The target was a bacterial HPr domain-containing protein.

Target sequence: MKTVTVKLNTIDAVKNFVNIVSKYPFDIDLTSGRYVVDAKSIMGIFSLDLSKPIKVEIHSDNCDDLLKELEPFMEK

Starting nanobody, numbered sequentially along its chain: EVQLVESGGGLVQPGRSLTLSCAASGSISDDNLMGWYRQAPGKQRELVAAIYEGLTTYADSVKGRFTISRDNAKNSIYLQMNSLRPEDTALYYCARPDEYDLSYYYWGQGTQVTVSS

Structure prediction before any mutation:
């Protein structure tokens, strides 16, 4: 499992993020505090507090392509 | 500028139904995320239901009882609340986040729902 932190601060950012993660067959979860949602569910994402950074939990060790595509959303 | 005006709240007995309406001053479309929130005295405001395009989500506490819908021609969203319980008592707000800054929301003034015997 790999984890990264992202910031999803616009409707377009959420839409692009969901489109990206939906291309991959493995499970991807978003965590904010005690809440966990499926990263592939746009309405799940909209239910989170998006004013804060979001932890992305990637349930695959073979996810380099995904990590590269997520770079625009990552907090440095 | 977006203005949101809620209506339809009131005092009802447990088990009864209410329909809340939220009229927007500007045009709304399926690309607009909109939702219903509620705040009971002494509690934090919480999401009740949201709608984006043809997709909806609900708080676990209201699933199966509440239904959100949108009518773009009337610039309105609705919340159908069935099987109301005392714990649904709250000030209900219609809200729409800014599409370019999801930390910023446009809020209505709220409509009170009180569920009591």
């Amino acid at each position: 499992m790999k984890t990264v932190t992202v910031k999803l601060n616009t409707i377009d950012a959420v839409k692009n993020f969901v489109n990206i993660v939906s291309k991959y067959p493995f499970d991807i979860d978003l965590t904010s505090g005690r809440y966990v949602v499926d990263a592939k569910s746009i309405m799940g994402i909209f239910s989170l507090d998006l004013s804060k950074p979001i932890k992305v939990e990637i349930h695959s060790d073979n996810c380099d392509d995904l990590l590269k595509e997520l770079e625009p959303f990552m907090e440095k | 500028e977006v203005q949101l005006v809620e209506s339809g709240g009131g005092l009802v007995q447990p088990g009864r139904s209410l329909t809340l309406s939220c009229a927007a001053s500007g045009s709304i479309s399926d690309d607009n995320l909109m939702g219903w929130y509620r705040q009971a005295p002494g509690k934090q405001r919480e999401l009740v239901a949201a709608i984006y395009e043809g997709l909806t989500t609900y708080a676990d506490s209201v699933k199966g009882r509440f239904t959100i819908s949108r009518d773009n021609a009337k610039n309105s969203i609705y919340l159908q609340m069935n099987s109301l319980r005392p714990e649904d008592t709250a000030l209900y707000y219609c809200a729409r986040p800014d599409e370019y800054d999801l930390s910023y929301y446009y809020w209505g003034q709220g409509t009170q729902v009180t569920v009591s015997s």

Every structure and effect described here was predicted by computation, not measured.

## Mutant 1: A50R

With A50R on the binder, predicted affinity increased relative to the starting design. A50, in CDR2, had only grazed target M43. The longer arginine lay against target F46 and donated a hydrogen bond to its backbone, while binder D31 in CDR1 gained a salt bridge with target K15. These additions probably explained the improvement. The mutant became the template, the best design so far and the basis for further replacements.

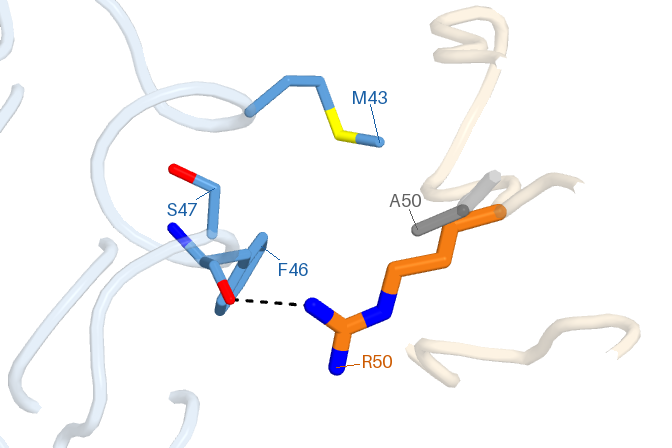
A50R beside target M43, F46 and S47, with the old side chain in gray, the new one in orange and target residues in blue. Only one of the repeated predictions is pictured each time, with dashes for its possible hydrogen bonds; only those that persist from model to model count as bonds in the text.

## Mutant 2: R50A, L55E, Y104H

Given R50A, L55E and Y104H, binding was expected to diminish. Returning to alanine removed both interactions of position 50 with target F46, a likely cause. In CDR2, E55 still met target M43 but placed a charge against its nonpolar side chain. CDR3 position 104 made no lasting contact in either form. The template was kept.

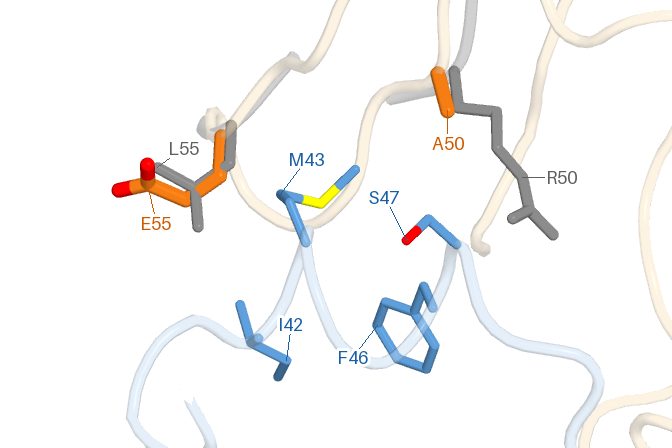
R50A and L55E with target I42, M43, F46 and S47.

## Mutant 3: T57L

The prediction was that T57L weakened binding. T57 in CDR2 had rested on target M43, whereas leucine, although more hydrophobic, scarcely reached it. Binder Y52 also lost contact with target M43, and binder S103 with target S51, suggesting that the larger side chain disturbed the overall fit. Threonine was retained.

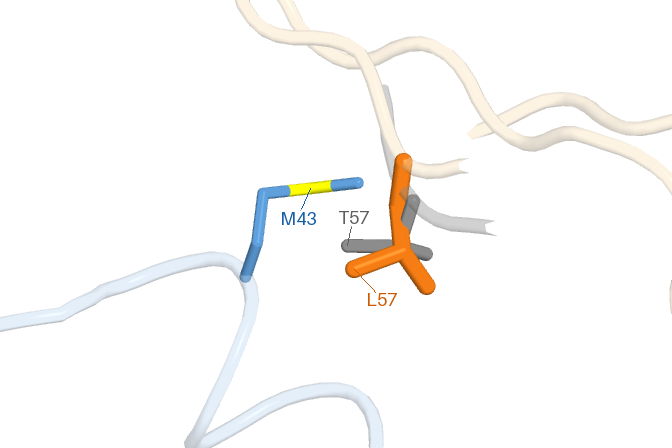
T57L beside target M43.

## Mutant 4: Y52R

With Y52R, modelled binding dropped sharply. The tyrosine in CDR2 had touched target K15, I42, M43 and F46, a largely hydrophobic patch on the helices. The mutant could not be placed reliably, so its contacts were unknown. A flexible, positive side chain was plausibly a poor substitute for a ring among nonpolar groups and beside a lysine. The replacement was discarded.

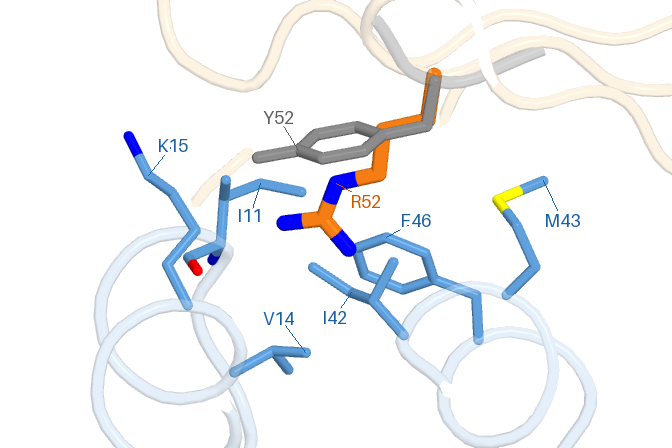
Y52R laid onto the template's pose, with target I11, V14, K15, I42, M43 and F46.

## Mutant 5: Y52F, L55Y, Y100Q

The combination of Y52F, L55Y and Y100Q gave a computed gain in affinity. F52 kept the tyrosine's contacts and also reached target I11. Y55 covered target I42 as well as M43, where leucine had covered only M43. CDR3 position 100 merely brushed target N9 and T10 before and after. Fuller coverage of the hydrophobic patch was a reasonable explanation, although no single replacement could be credited. All three entered the template.

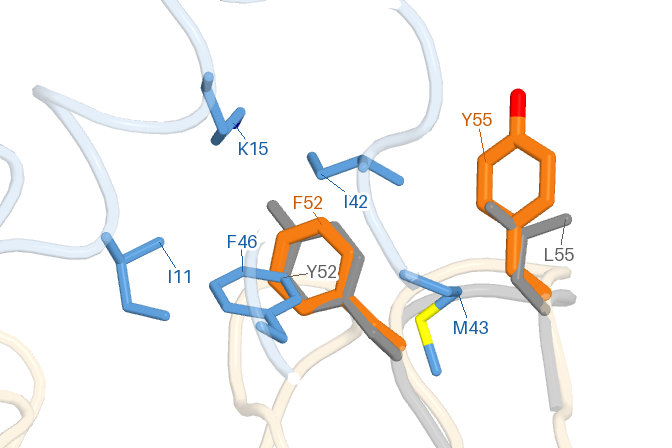
Y52F and L55Y with target I11, K15, I42, M43 and F46.

## Mutant 6: L33I, R50G, E53D

The set L33I, R50G and E53D was predicted to underperform the template by a wide margin. L33 in CDR1 and R50 had both pressed on target F46, while E53 in CDR2 had lightly touched target K15. No dependable binding arrangement emerged. Removing one side chain from target F46 and reshaping another may have undermined that site. None was kept.

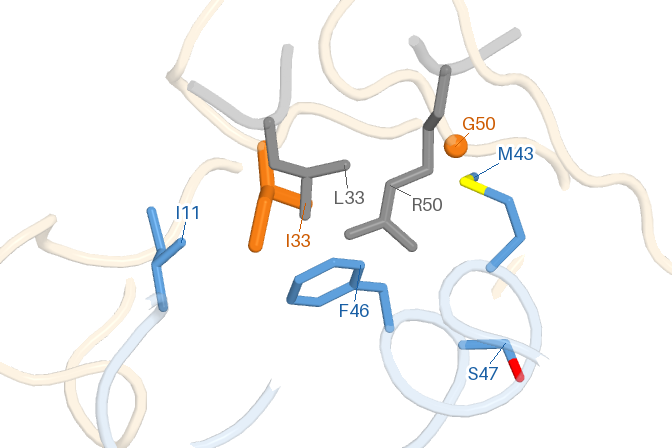
L33I and R50G with target I11, M43, F46 and S47.

## Mutant 7: F52M

With F52M on the binder, predicted affinity decreased greatly. Methionine preserved the contacts with target K15, I42 and F46 but lost those with I11 and M43. Hydrophobicity alone therefore seemed insufficient: a broad, rigid ring could apparently span this patch as a slender chain could not. F52 stayed.

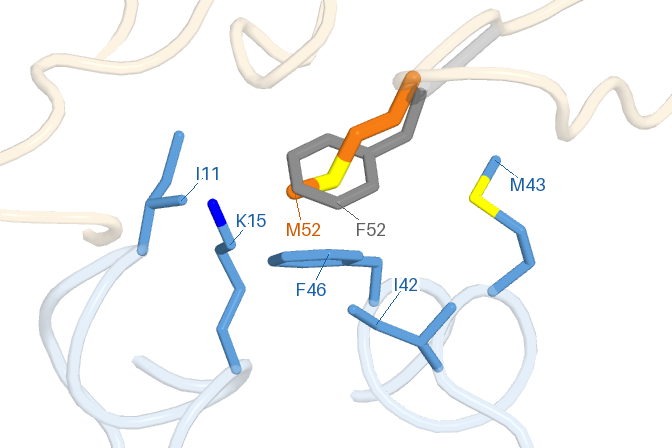
F52M with target I11, K15, I42, M43 and F46.

## Mutant 8: Y104H

Given Y104H alone, binding was expected to be essentially unaltered. Neither ring made a persistent contact with the target, and the template stood. This result suggested that the loss in mutant 2 had come from R50A, L55E or both.

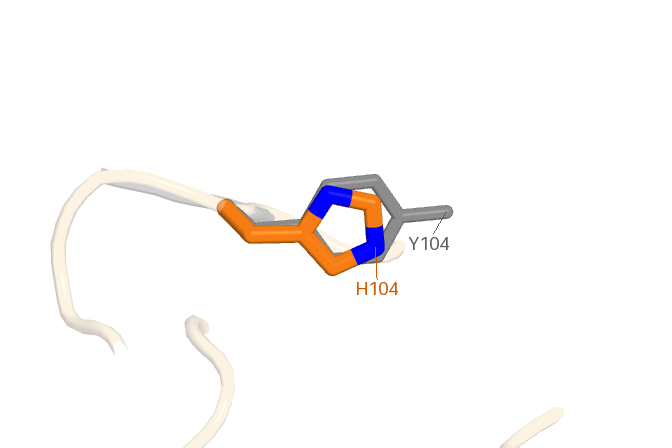
Y104H, with no target residue near enough to be drawn.

## Mutant 9: R50K, F52Y, E99Y

The calculation suggested that R50K, F52Y and E99Y together weakened binding severely. No trustworthy complex was obtained for comparison. In the template, R50 had bonded to target F46, F52 had covered the hydrophobic patch, and E99 in CDR3 had paired its backbone with that of target I11. Lysine preserved the charge of arginine but lacked its flat, branched hydrogen-bonding group. That may have mattered, but the three effects could not be separated, and the set was dropped.

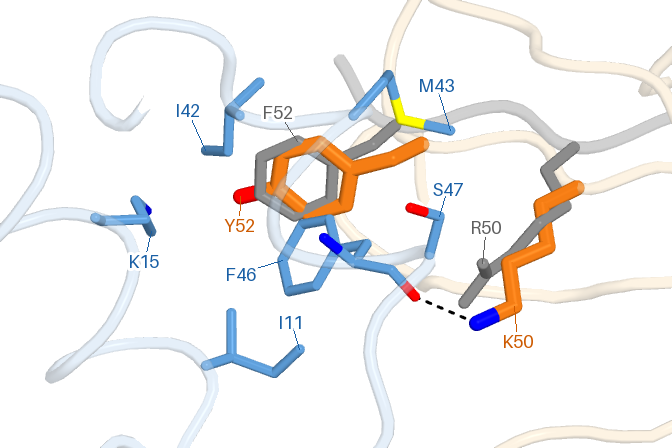
F52Y and R50K with target I11, K15, I42, M43, F46 and S47.

## Mutant 10: I51Y

With I51Y, modelled binding fell. Both side chains at this CDR2 position only skimmed target M43, and the neighbouring binder R50 actually gained contact with that methionine. The contacts did not explain the loss. Isoleucine was retained.

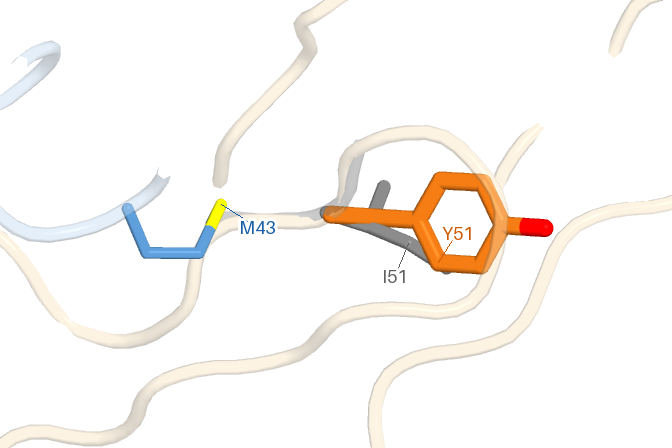
I51Y beside target M43.

## Mutant 11: S103T

S103T produced no appreciable change in computed affinity. Serine and threonine, both small and hydroxyl-bearing, sat against target loop residue S51 from this CDR3 position. The extra methyl group appeared to be tolerated without adding anything, and the template kept serine.

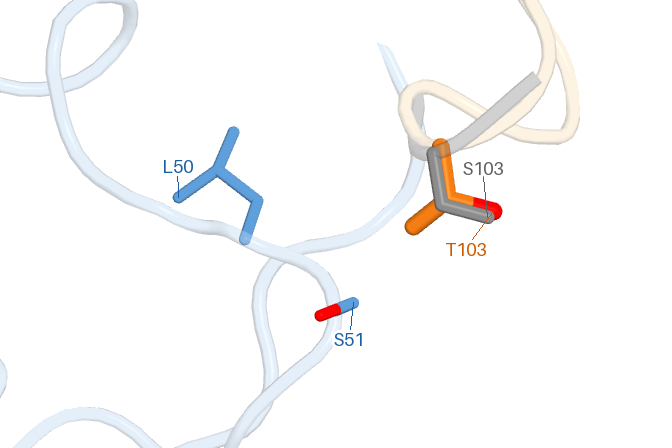
S103T with target L50 and S51.

## Mutant 12: L102P

The L102P mutant was predicted to fall far short of the template. L102 in CDR3 had nestled among target N9, T10, I11, F46 and L50 and formed a main-chain hydrogen bond with N9. Proline lost that bond, along with the contacts to target I11 and F46. Its short ring, restricted backbone and missing amide hydrogen could account for these losses. Leucine stayed.

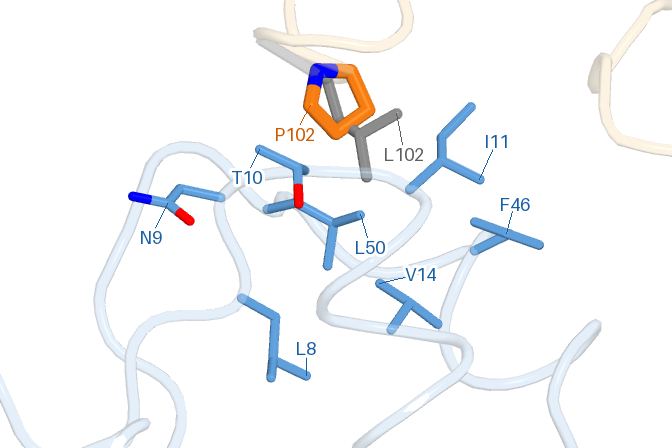
L102P with target L8, N9, T10, I11, V14, F46 and L50.

## Mutant 13: R50Y, E99Y, Q100N

With R50Y, E99Y and Q100N, predicted affinity decreased steeply. Y50 lay against target M43 and gave up both of arginine's interactions with target F46. Y99 kept the contacts with target I11 and added packing and a hydrogen bond to target D12, while N100 remained marginal near target N9 and T10. Any benefit at position 99 was apparently outweighed, perhaps by the loss at position 50. The template was unchanged.

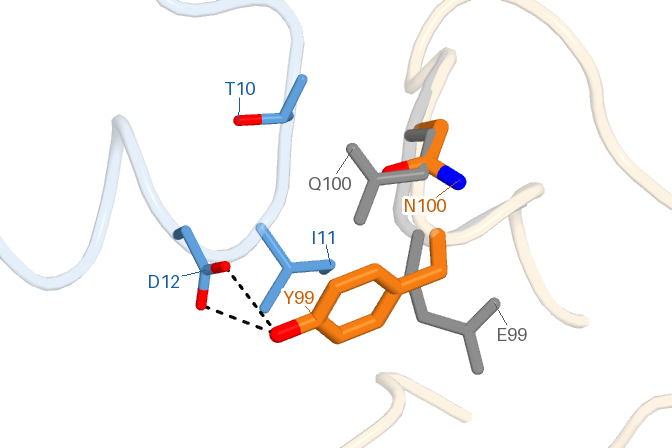
E99Y and Q100N with target T10, I11 and D12.

## Mutant 14: T57I

Given T57I, poorer binding was expected. Isoleucine, branched like threonine, maintained the contact with target M43, so the contacts offered no clear cause. Taken with T57L, the result hinted that this position favored threonine's smaller size or its hydroxyl group. T57 remained.

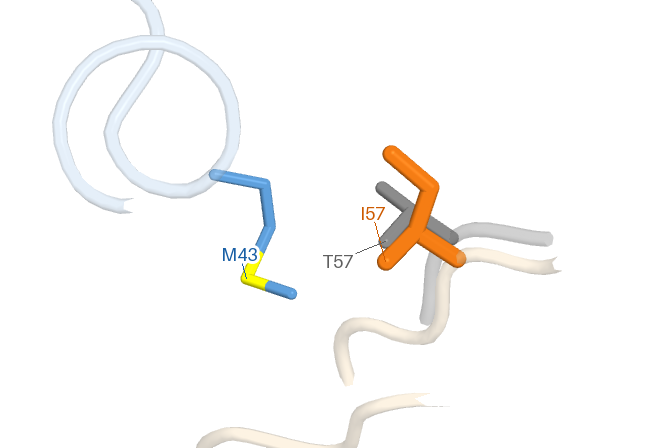
T57I beside target M43.

## Mutant 15: D31I, R50S, L102I

The prediction was that D31I, R50S and L102I made binding much weaker. I31 could not form the salt bridge to target K15, and the short S50 lost target F46, only grazing M43. I102 preserved leucine's backbone bond to target N9 and all its packing except that on T10. The simultaneous loss of polar interactions at positions 31 and 50 was a plausible cause. Nothing was carried forward.

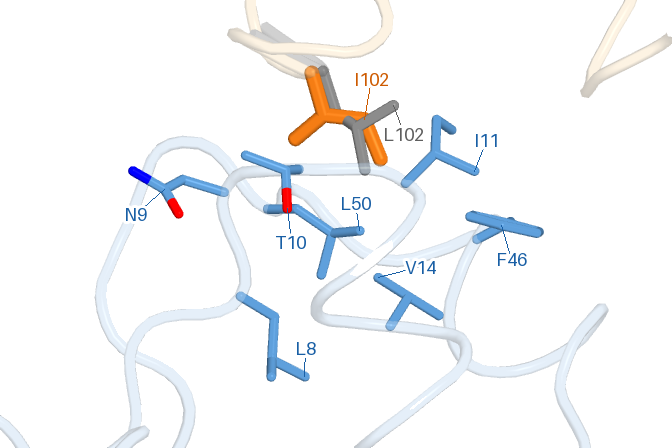
L102I with target L8, N9, T10, I11, V14, F46 and L50.

## Mutant 16: F52Y, E99R, Y104H

With F52Y, E99R and Y104H, modelled binding declined. Y52 touched the same target residues as phenylalanine, and position 104 still had no stable partner. R99 kept the backbone bond and packing with target I11 and added a salt bridge to target D12. The contacts thus left the decline unexplained, although a hydroxyl group in the hydrophobic patch might have carried a cost. The template was kept.

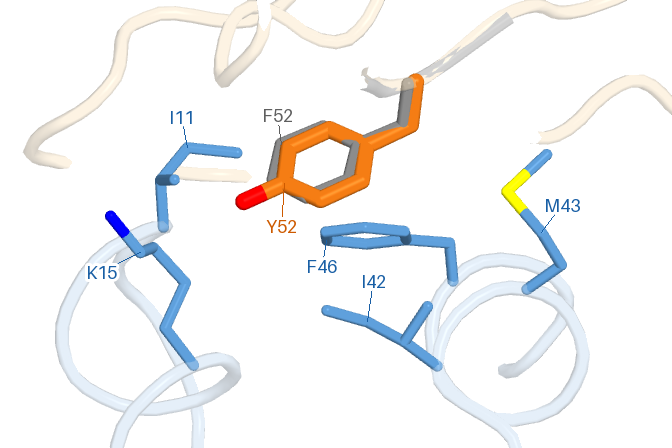
F52Y with target I11, K15, I42, M43 and F46.

## Mutant 17: R50I

R50I brought a large loss in computed affinity. Isoleucine touched both target M43 and F46 but could not donate a side-chain hydrogen bond to the F46 backbone. As a single replacement, it isolated position 50 and implied that nonpolar packing could not stand in for arginine's reach and hydrogen bonding. R50 was retained.

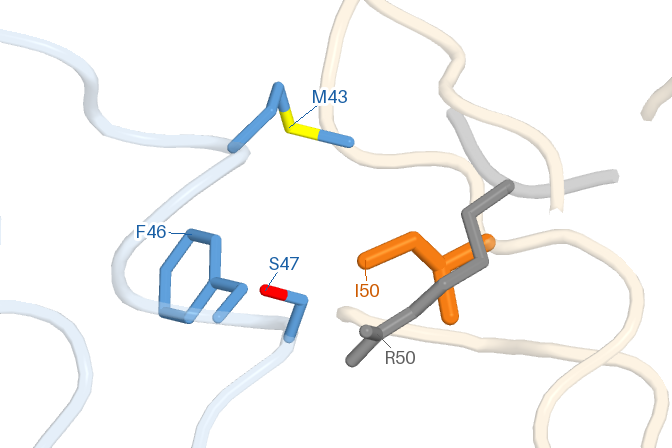
R50I with target M43, F46 and S47.

## Mutant 18: P97A

The P97A mutant was predicted to outperform the template. Neither residue at this CDR3 position touched the target consistently, so direct contacts gave no explanation. Releasing proline's backbone constraint may have let the loop settle more favorably. The replacement was adopted.

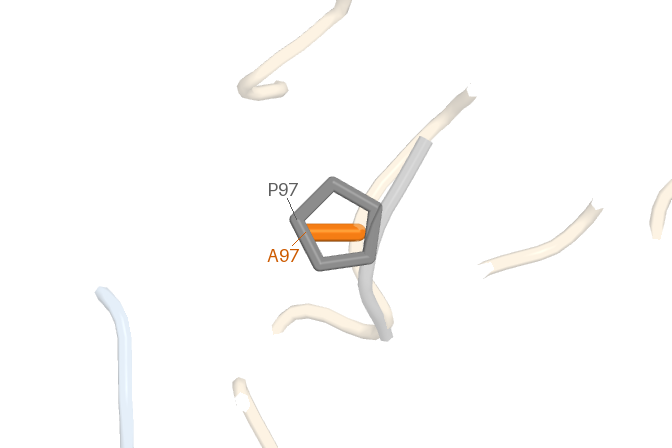
P97A, with no target residue near enough to be drawn.

## The final design

Mutant 18 was the best design overall, carrying A50R, Y52F, L55Y, P97A and Y100Q. It was predicted to bind far better than the starting nanobody, with moderate confidence in the modelled interface.

Final sequence: EVQLVESGGGLVQPGRSLTLSCAASGSISDDNLMGWYRQAPGKQRELVARIFEGYTTYADSVKGRFTISRDNAKNSIYLQMNSLRPEDTALYYCARADEQDLSYYYWGQGTQVTVSS

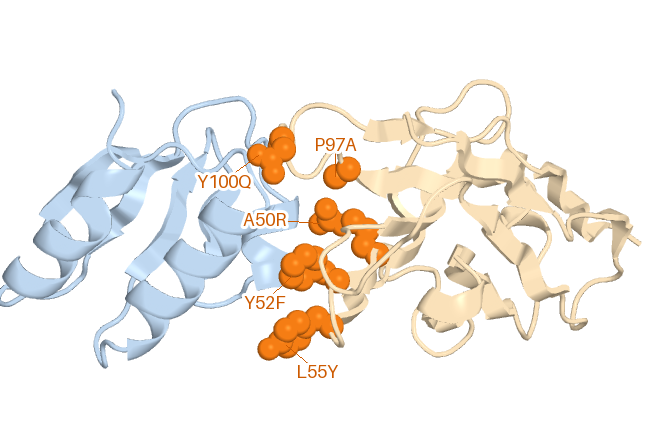
The final complex, with the target in pale blue, the binder in pale orange and side chains that differ from the start as orange spheres.

## What the predictions favored

The predictions favored a binder that covered the hydrophobic surface formed by target I11, I42, M43 and F46. This called for an aromatic ring at binder position 52, best as phenylalanine in a design that also had tyrosine at 55. Arginine at 50 bonded to the backbone of target F46, with binder L33 packing against the same residue.

In CDR3, leucine at 102 combined nonpolar packing with a backbone bond to target N9, and position 99 supplied a backbone bond to target I11. Alanine was preferred to proline at 97, whereas 103 accepted serine or threonine and 104 tyrosine or histidine. Acidic binder residues D31 and E53 paired with target K15 in the final model, though neither was tested alone.

The predictions argued against replacing R50, losing the ring at 52, or introducing proline at 102, tyrosine at 51 or larger aliphatic side chains at 57. New contacts with target D12 did not rescue the mutants that made them.